Interviewer: The target is a ribonuclease P protein component from the Patescibacteria group: MLPKENRLRLDKDIKTLFAKGKGVFGVICGIKYRSNHLSVSRFAVVVGIKVSKKAVVRNRLRRQIRAMLRQELEHFRPGYDLMILVRPAAVNQTRDEIQTDLLKNLKKTPVL

The starting antibody Fv has these heavy (HC) and light (LC) chains: VH: EVQLQQSGAELVRPGALVKLSCKASGFTLTDSFIHWVKQRPEQGLELIGWIDAKDGETIYDPKFQDKASITADTSSNTAYLQLSSLTSEDTAVYYCARYVDYTLKYWGQGTTLTVSS VL: DIKMTQSPSSMSASLGESVTITCKASRDVFGFLSWYQQKPWKSPKTLIYYADNLEDGVPSRFSGSGSGQDYSLTISSLESDDTATYYCLQLFSELGTFGSGTKLELK

The two are predicted to dock like this:
């Protein structure tokens, strides 16, 4: 579970990130990111119904990706808002495959 | 009652500069992103760029980077599109639109710009 | 940049028929795609937002579908008032990209 200060939660901030953020396109997930001018980086994980109609599957993917983000938290540079957009391909992937794709694409952002 | 009222038709010479306006009513401009869209006669829609009226941040299509300047005046609740070094290729209808919930939900009526020698 | 490939560029159909217009994005746009109707000399009108949500006041014969890179607008039971040009727009990227448009004419 991400620390409270590293959670992107306010609807206004999420809408700003979608409208203004730069995109990184991965096989398993996409990333939208933007400078936030804060002393921390904040993350949101989005798993839409088009990824899976089963809520249990979507919640598992959210938990897995949040755990991966927490594991790397000390390596992230501050000052960015990021949204992790999960693609349907994630459903058929192992934890290690998801983590490899996520970190590869995060390294294309200023946060790593 | 959200409305975007655009300025009237313009007839200008090549090489001139024009500033088109888009006045918002029924909402505060600082709560919005305003997009500008170009449509040449019998052609499709092209995004020029947009402004976050709250902080003045703008994004432009590279095609329009040296052509267009988007601004907002929060005191008059009005967004502007300035076009410079006009040519016949700039003859078009120009729309402003309000971004709401991941779509361009509200559109102005359009301003016709004619660039003629 | 995300390219939007809209097809067909034009079509003719009869009253009461169903038609489907497609847009393909060069990359996943995660459902951030909308559909617009434009009648001659009028501003565009929003039909569908977020891939499959019908805008208030739009007749239910309009429907949107799709995900990832592939999206469709379906117009069932065509009426004469549906003669227009239709555009998709993706707003996942910073700027967004319109499709090239589909001109629909009734026979």

Where do they meet?

Designer: At target helix residues including Lys15, Phe18, Ala19 and Lys20, strand residues including Phe25, Lys32 and Leu85, and loop residue Arg87. Numbering is sequential along each chain. All structures and binding effects here are computed and await experimental testing.

Interviewer: HC Glu57 forms salt bridges with target Lys20 and Arg34, and LC Phe30 rests on target Gly30, Leu85 and Arg87. How does HC E57Y/LC F30W affect recognition?

Designer: Predicted recognition suffers badly, and no reliable pose emerges. Lost charge pairing or an oversized ring could be responsible.

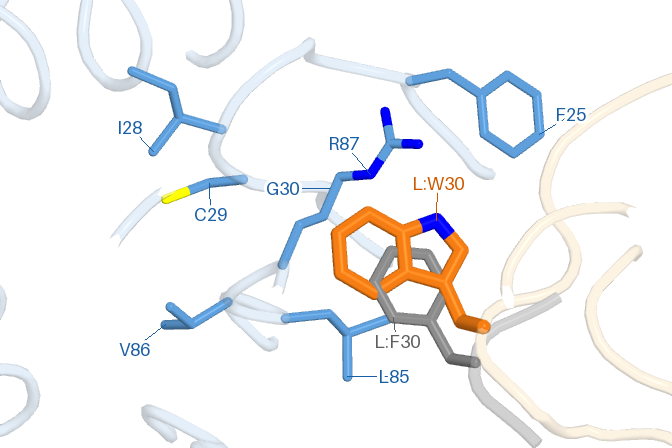
LC F30W near target Gly30, Leu85 and Arg87, with the old side chain gray, the new orange and target residues blue. The close-ups each come from a single predicted structure, whose polar contacts are dashed; the discussion ignores those that don't recur across predictions.

Interviewer: HC E57R/LC E94S replaces that same glutamate and another that only grazes target Ala19 through Lys22 and Lys32. Better, worse or the same?

Designer: Far worse in the prediction, with no dependable pose. Arginine may repel the target's Lys20 and Arg34, though the serine could contribute.

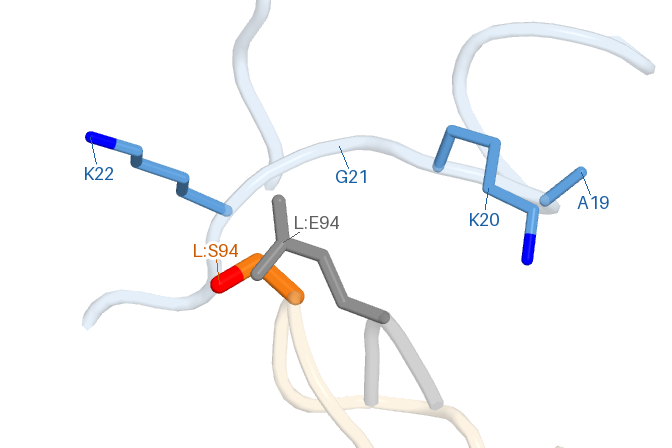
LC E94S beside target Ala19, Lys20, Gly21 and Lys22.

Interviewer: HC Tyr99, in CDR-H3, lies against target Ala19. Would Y99W make binding worse or better?

Designer: Better, as modeled, so it becomes the running best. Trp99 meets target Lys15, and LC Phe92 gains target Phe18, although HC Phe33 loses Lys20. The broader ring probably suits the lysine's long hydrocarbon stem.

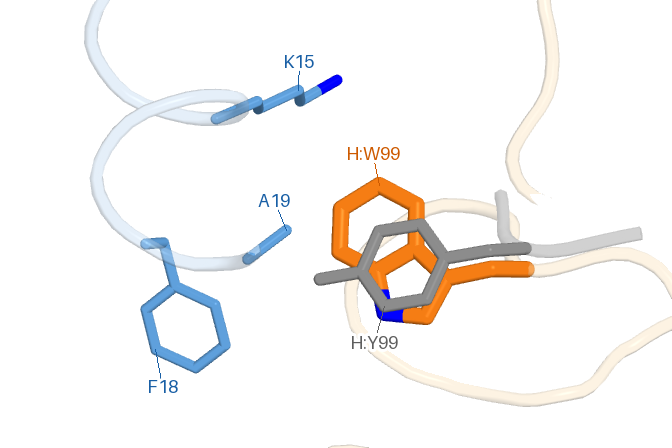
HC Y99W with target Lys15, Phe18 and Ala19.

Interviewer: HC Asp55 and Glu57 both pair with target Lys20. Is D55T/E57V an upgrade over the running best?

Designer: No, it's a steep predicted downgrade, without a credible pose. Removing two of the three acids around that lysine likely leaves its charge poorly matched.

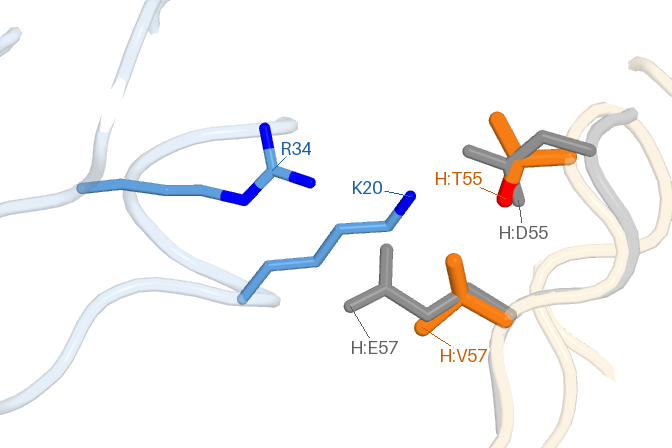
HC D55T/E57V laid onto the earlier pose, near target Lys20 and Arg34.

Interviewer: In CDR-L1, Arg27 touches target Phe25 and Phe32 touches target Phe18. Would you expect LC R27F/F32I to loosen the hold?

Designer: Yes, the predicted hold loosens greatly. Both new residues keep those partners, but HC Trp99 and Asp101 lose target Lys15. That indirect loss may matter, though I can't assign it to either substitution.

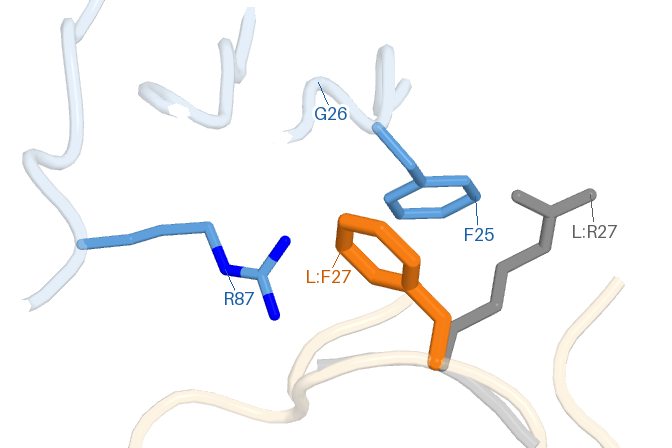
LC R27F near target Phe25 and Arg87.

Interviewer: LC Phe92 sits against target Phe18, Phe25, Lys32 and Leu85, with a backbone hydrogen bond to Lys32. Does F92W improve or spoil binding?

Designer: It seems to do neither in the model, so Phe92 stays. Tryptophan keeps all those contacts, suggesting room for a bigger ring but little reward.

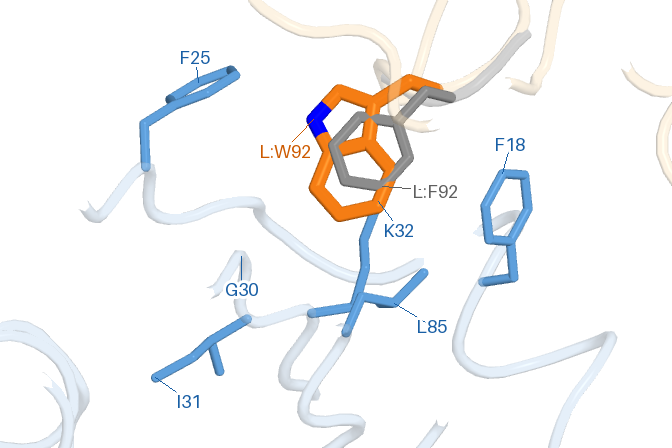
LC F92W among target Phe18, Phe25, Lys32 and Leu85.

Interviewer: HC Phe33 touches target Ala19, while HC Lys54 sits near the like charge of target Lys12. What does F33L/K54W do to recognition?

Designer: Predicted recognition suffers. Leu33 reaches Ala19 and Lys20, but Trp54 finds no lasting partner. HC Trp50, Glu57 and Trp99 each lose some packing on the target helix, which may outweigh gains elsewhere.

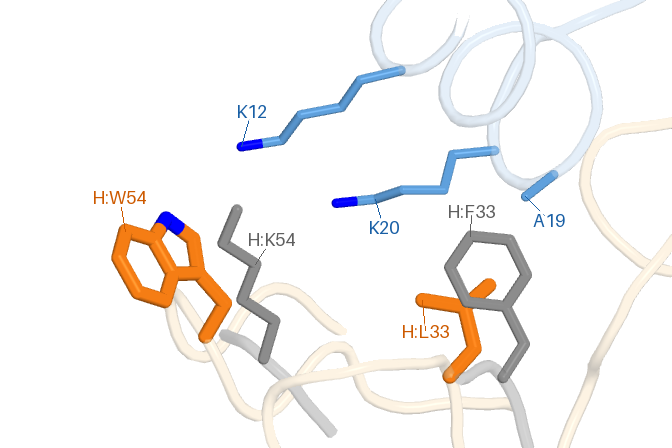
HC F33L/K54W with target Lys12, Ala19 and Lys20.

Interviewer: HC Asp101 forms a salt bridge with target Lys15, and LC Phe92 sits among the target's rings. How does HC D101H/LC F92W compare with the running best?

Designer: It's predicted to be far worse, and no pose is convincing. F92W alone changes little, so the histidine is the likely cause, presumably by removing Lys15's negative partner.

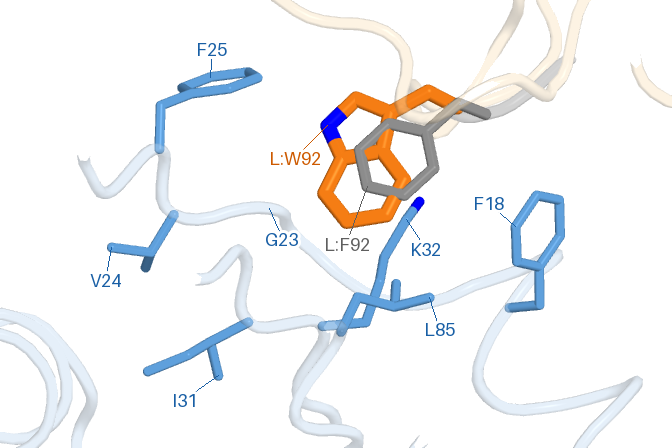
LC F92W near target Phe18, Phe25, Lys32 and Leu85.

Interviewer: HC Tyr102 covers target Lys15 and Phe18, and LC Asp28 pairs with target Arg87. Would HC Y102G/LC D28S make things worse or better?

Designer: Much worse, by prediction, leaving the pose uncertain. A packing ring and a salt bridge disappear together, and glycine may also slacken CDR-H3.

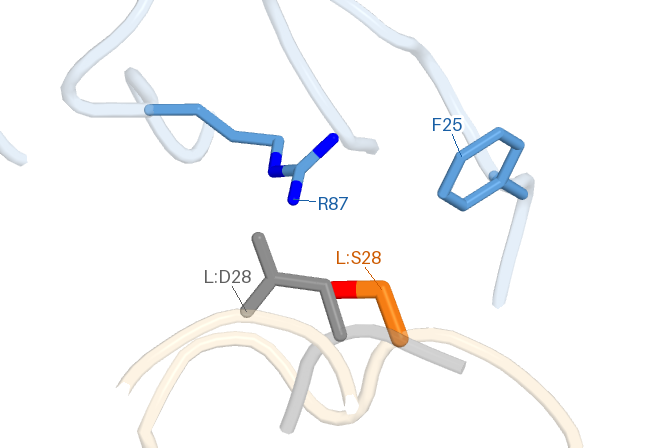
LC D28S beside target Phe25 and Arg87.

Interviewer: HC Lys54 still neighbors target Lys12, and LC Arg27 leans on target Phe25. Is HC K54D/LC R27E an upgrade?

Designer: No, it's a large computed downgrade. Asp54 forms a salt bridge with Lys12 and Glu27 keeps Phe25, so the contacts don't explain it. Both variants replacing Arg27 fare badly, but neither isolates it.

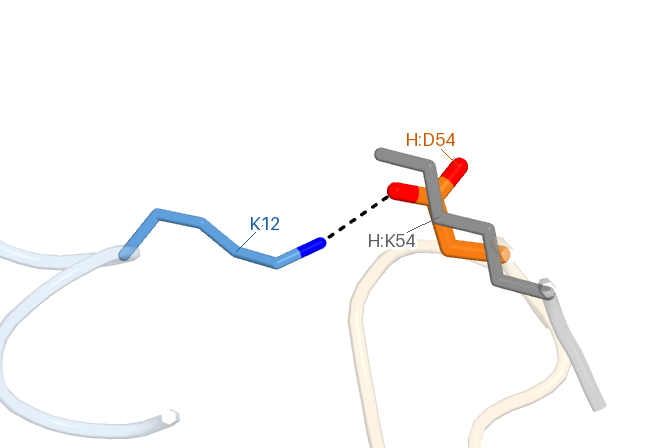
HC K54D with target Lys12.

Interviewer: HC Phe33 rests on target Ala19, and LC Asp52 pairs with target Lys50. Should HC F33V/LC D52H loosen the hold?

Designer: No, the modeled hold tightens, making this the running best. Val33 meets target Lys20, His52 has no steady contact, and HC Asp55 loses its salt bridge. HC Trp99 adds target Ala19 and HC Asp101 packs against Lys15. CDR-H3 may be settling better, though neither substitution can claim the credit.

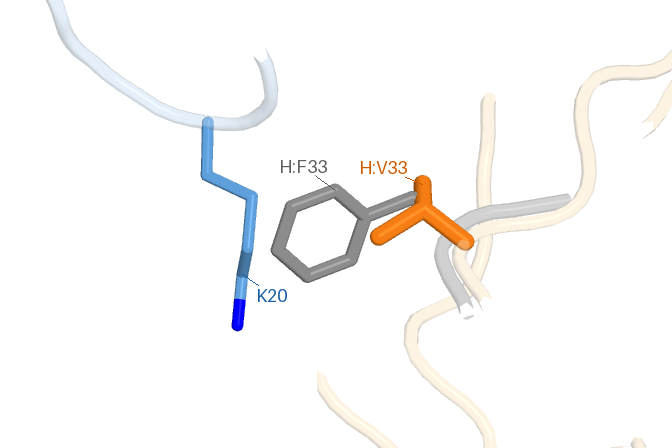
HC F33V near target Lys20, with the old binder laid onto the new pose.

Interviewer: HC Asp55 now only brushes target Lys20. Does D55I improve or spoil binding?

Designer: It spoils predicted binding severely, and no trustworthy pose remains. So faint a contact hardly explains that. Aspartate may help shape CDR-H2 or supply useful negative charge near the lysine.

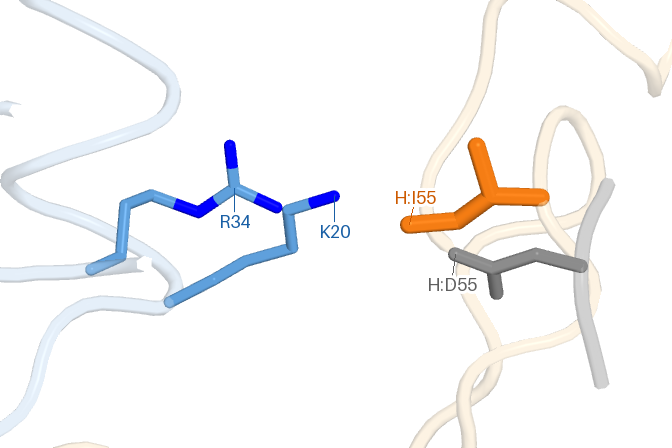
HC D55I near target Lys20 and Arg34.

Interviewer: LC Phe30 lies across target Phe25, Gly30, Leu85 and Arg87. What is the effect of F30H on recognition?

Designer: Computed recognition falls sharply, with no settled pose. A smaller, more polar ring probably suits this largely nonpolar patch poorly.

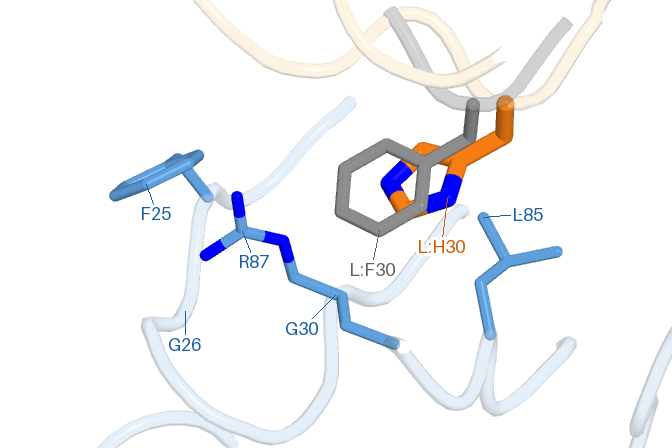
LC F30H laid onto the earlier pose, near target Phe25, Gly30, Leu85 and Arg87.

Interviewer: LC Tyr50 touches target Phe18, and LC Glu94 touches target Lys22. Is Y50K/E94Q better, worse or the same?

Designer: Better in the prediction, and both carry forward in the running best. Lys50 on the LC makes no steady contact, while Gln94 packs against target Gly21 and Lys22 and hydrogen-bonds to Lys20's backbone. HC Asp55 regains its salt bridge, though HC Glu57 loses Arg34. Glutamine's amide can donate a hydrogen bond where glutamate cannot, a plausible but unisolated reason.

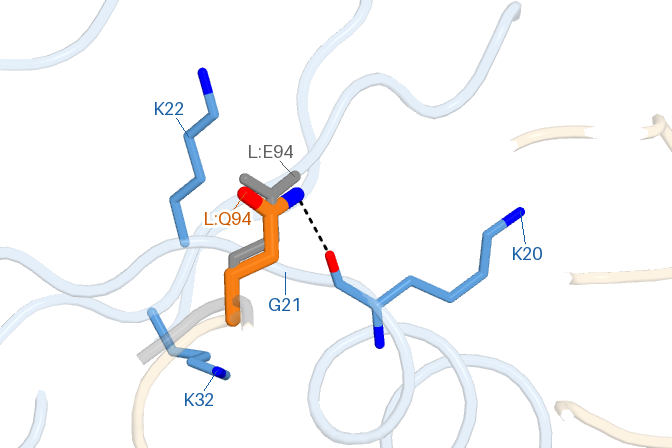
LC E94Q with target Lys20, Gly21 and Lys22.

Interviewer: HC Val33 sits against target Lys20. Would V33I make binding worse or better?

Designer: Neither, as modeled, so valine stays. Isoleucine also reaches target Ala19, but one extra carbon apparently adds little.

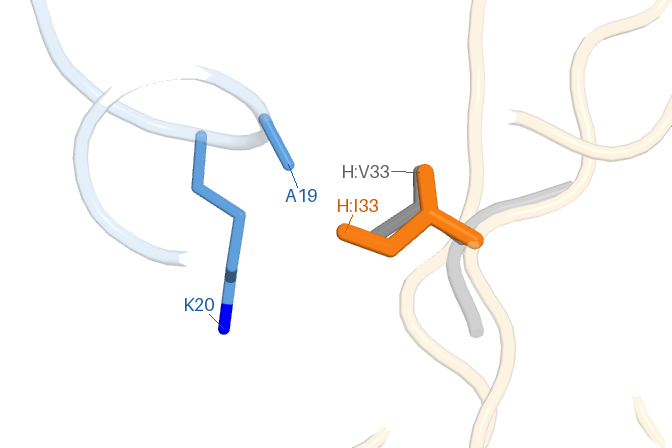
HC V33I beside target Ala19 and Lys20.

Interviewer: LC Phe30 now contacts target Gly30, Leu85 and Arg87. Is F30L an upgrade?

Designer: No, it's a predicted downgrade. Leucine keeps Leu85 and Arg87 but misses Gly30, while HC Tyr102 loses target Lys15 and LC Phe92 loses Phe18. Together with the histidine result, this suggests the patch prefers a flat, nonpolar ring.

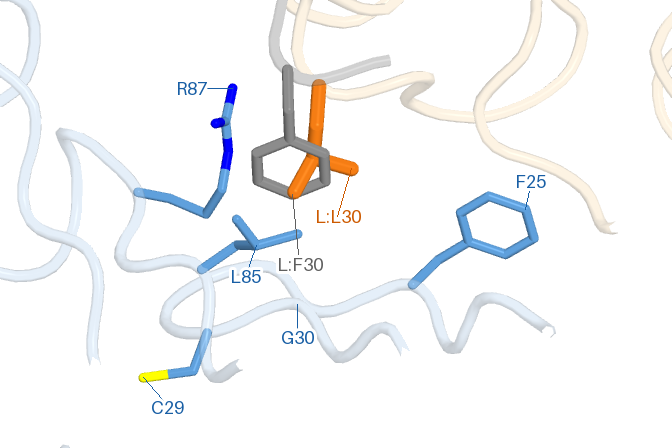
LC F30L near target Gly30, Leu85 and Arg87.

Interviewer: Which design is best overall?

Designer: The one carrying HC F33V/Y99W and LC Y50K/D52H/E94Q, predicted to bind far better than the start, with a confidently modeled interface: VH: EVQLQQSGAELVRPGALVKLSCKASGFTLTDSVIHWVKQRPEQGLELIGWIDAKDGETIYDPKFQDKASITADTSSNTAYLQLSSLTSEDTAVYYCARWVDYTLKYWGQGTTLTVSS VL: DIKMTQSPSSMSASLGESVTITCKASRDVFGFLSWYQQKPWKSPKTLIYKAHNLEDGVPSRFSGSGSGQDYSLTISSLESDDTATYYCLQLFSQLGTFGSGTKLELK

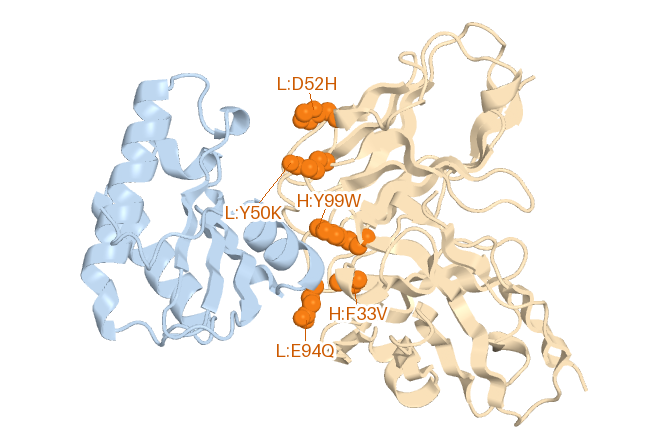
The final complex, with the target pale blue, the binder pale orange and side chains differing from the start as orange spheres.

Interviewer: What does this target want from a binder?

Designer: The predictions favor acids facing its positive charges: HC Asp52, Asp55 and Glu57 around target Lys20, HC Asp101 at Lys15, and probably LC Asp28 at Arg87. They also favor rings on its exposed nonpolar surfaces: HC Trp99 and Tyr102 over target Lys15 and Phe18, phenylalanine at LC 30, and phenylalanine or tryptophan at LC 92. Valine or isoleucine serves at HC 33, and glutamine at LC 94 can reach the target backbone.

They argue against stripping those HC acids or shrinking LC Phe30, and suggest caution with LC Arg27. Salt bridges alone are an unreliable guide, since the variant gaining one to target Lys12 fares far worse, while the variant losing one to target Lys50 improves.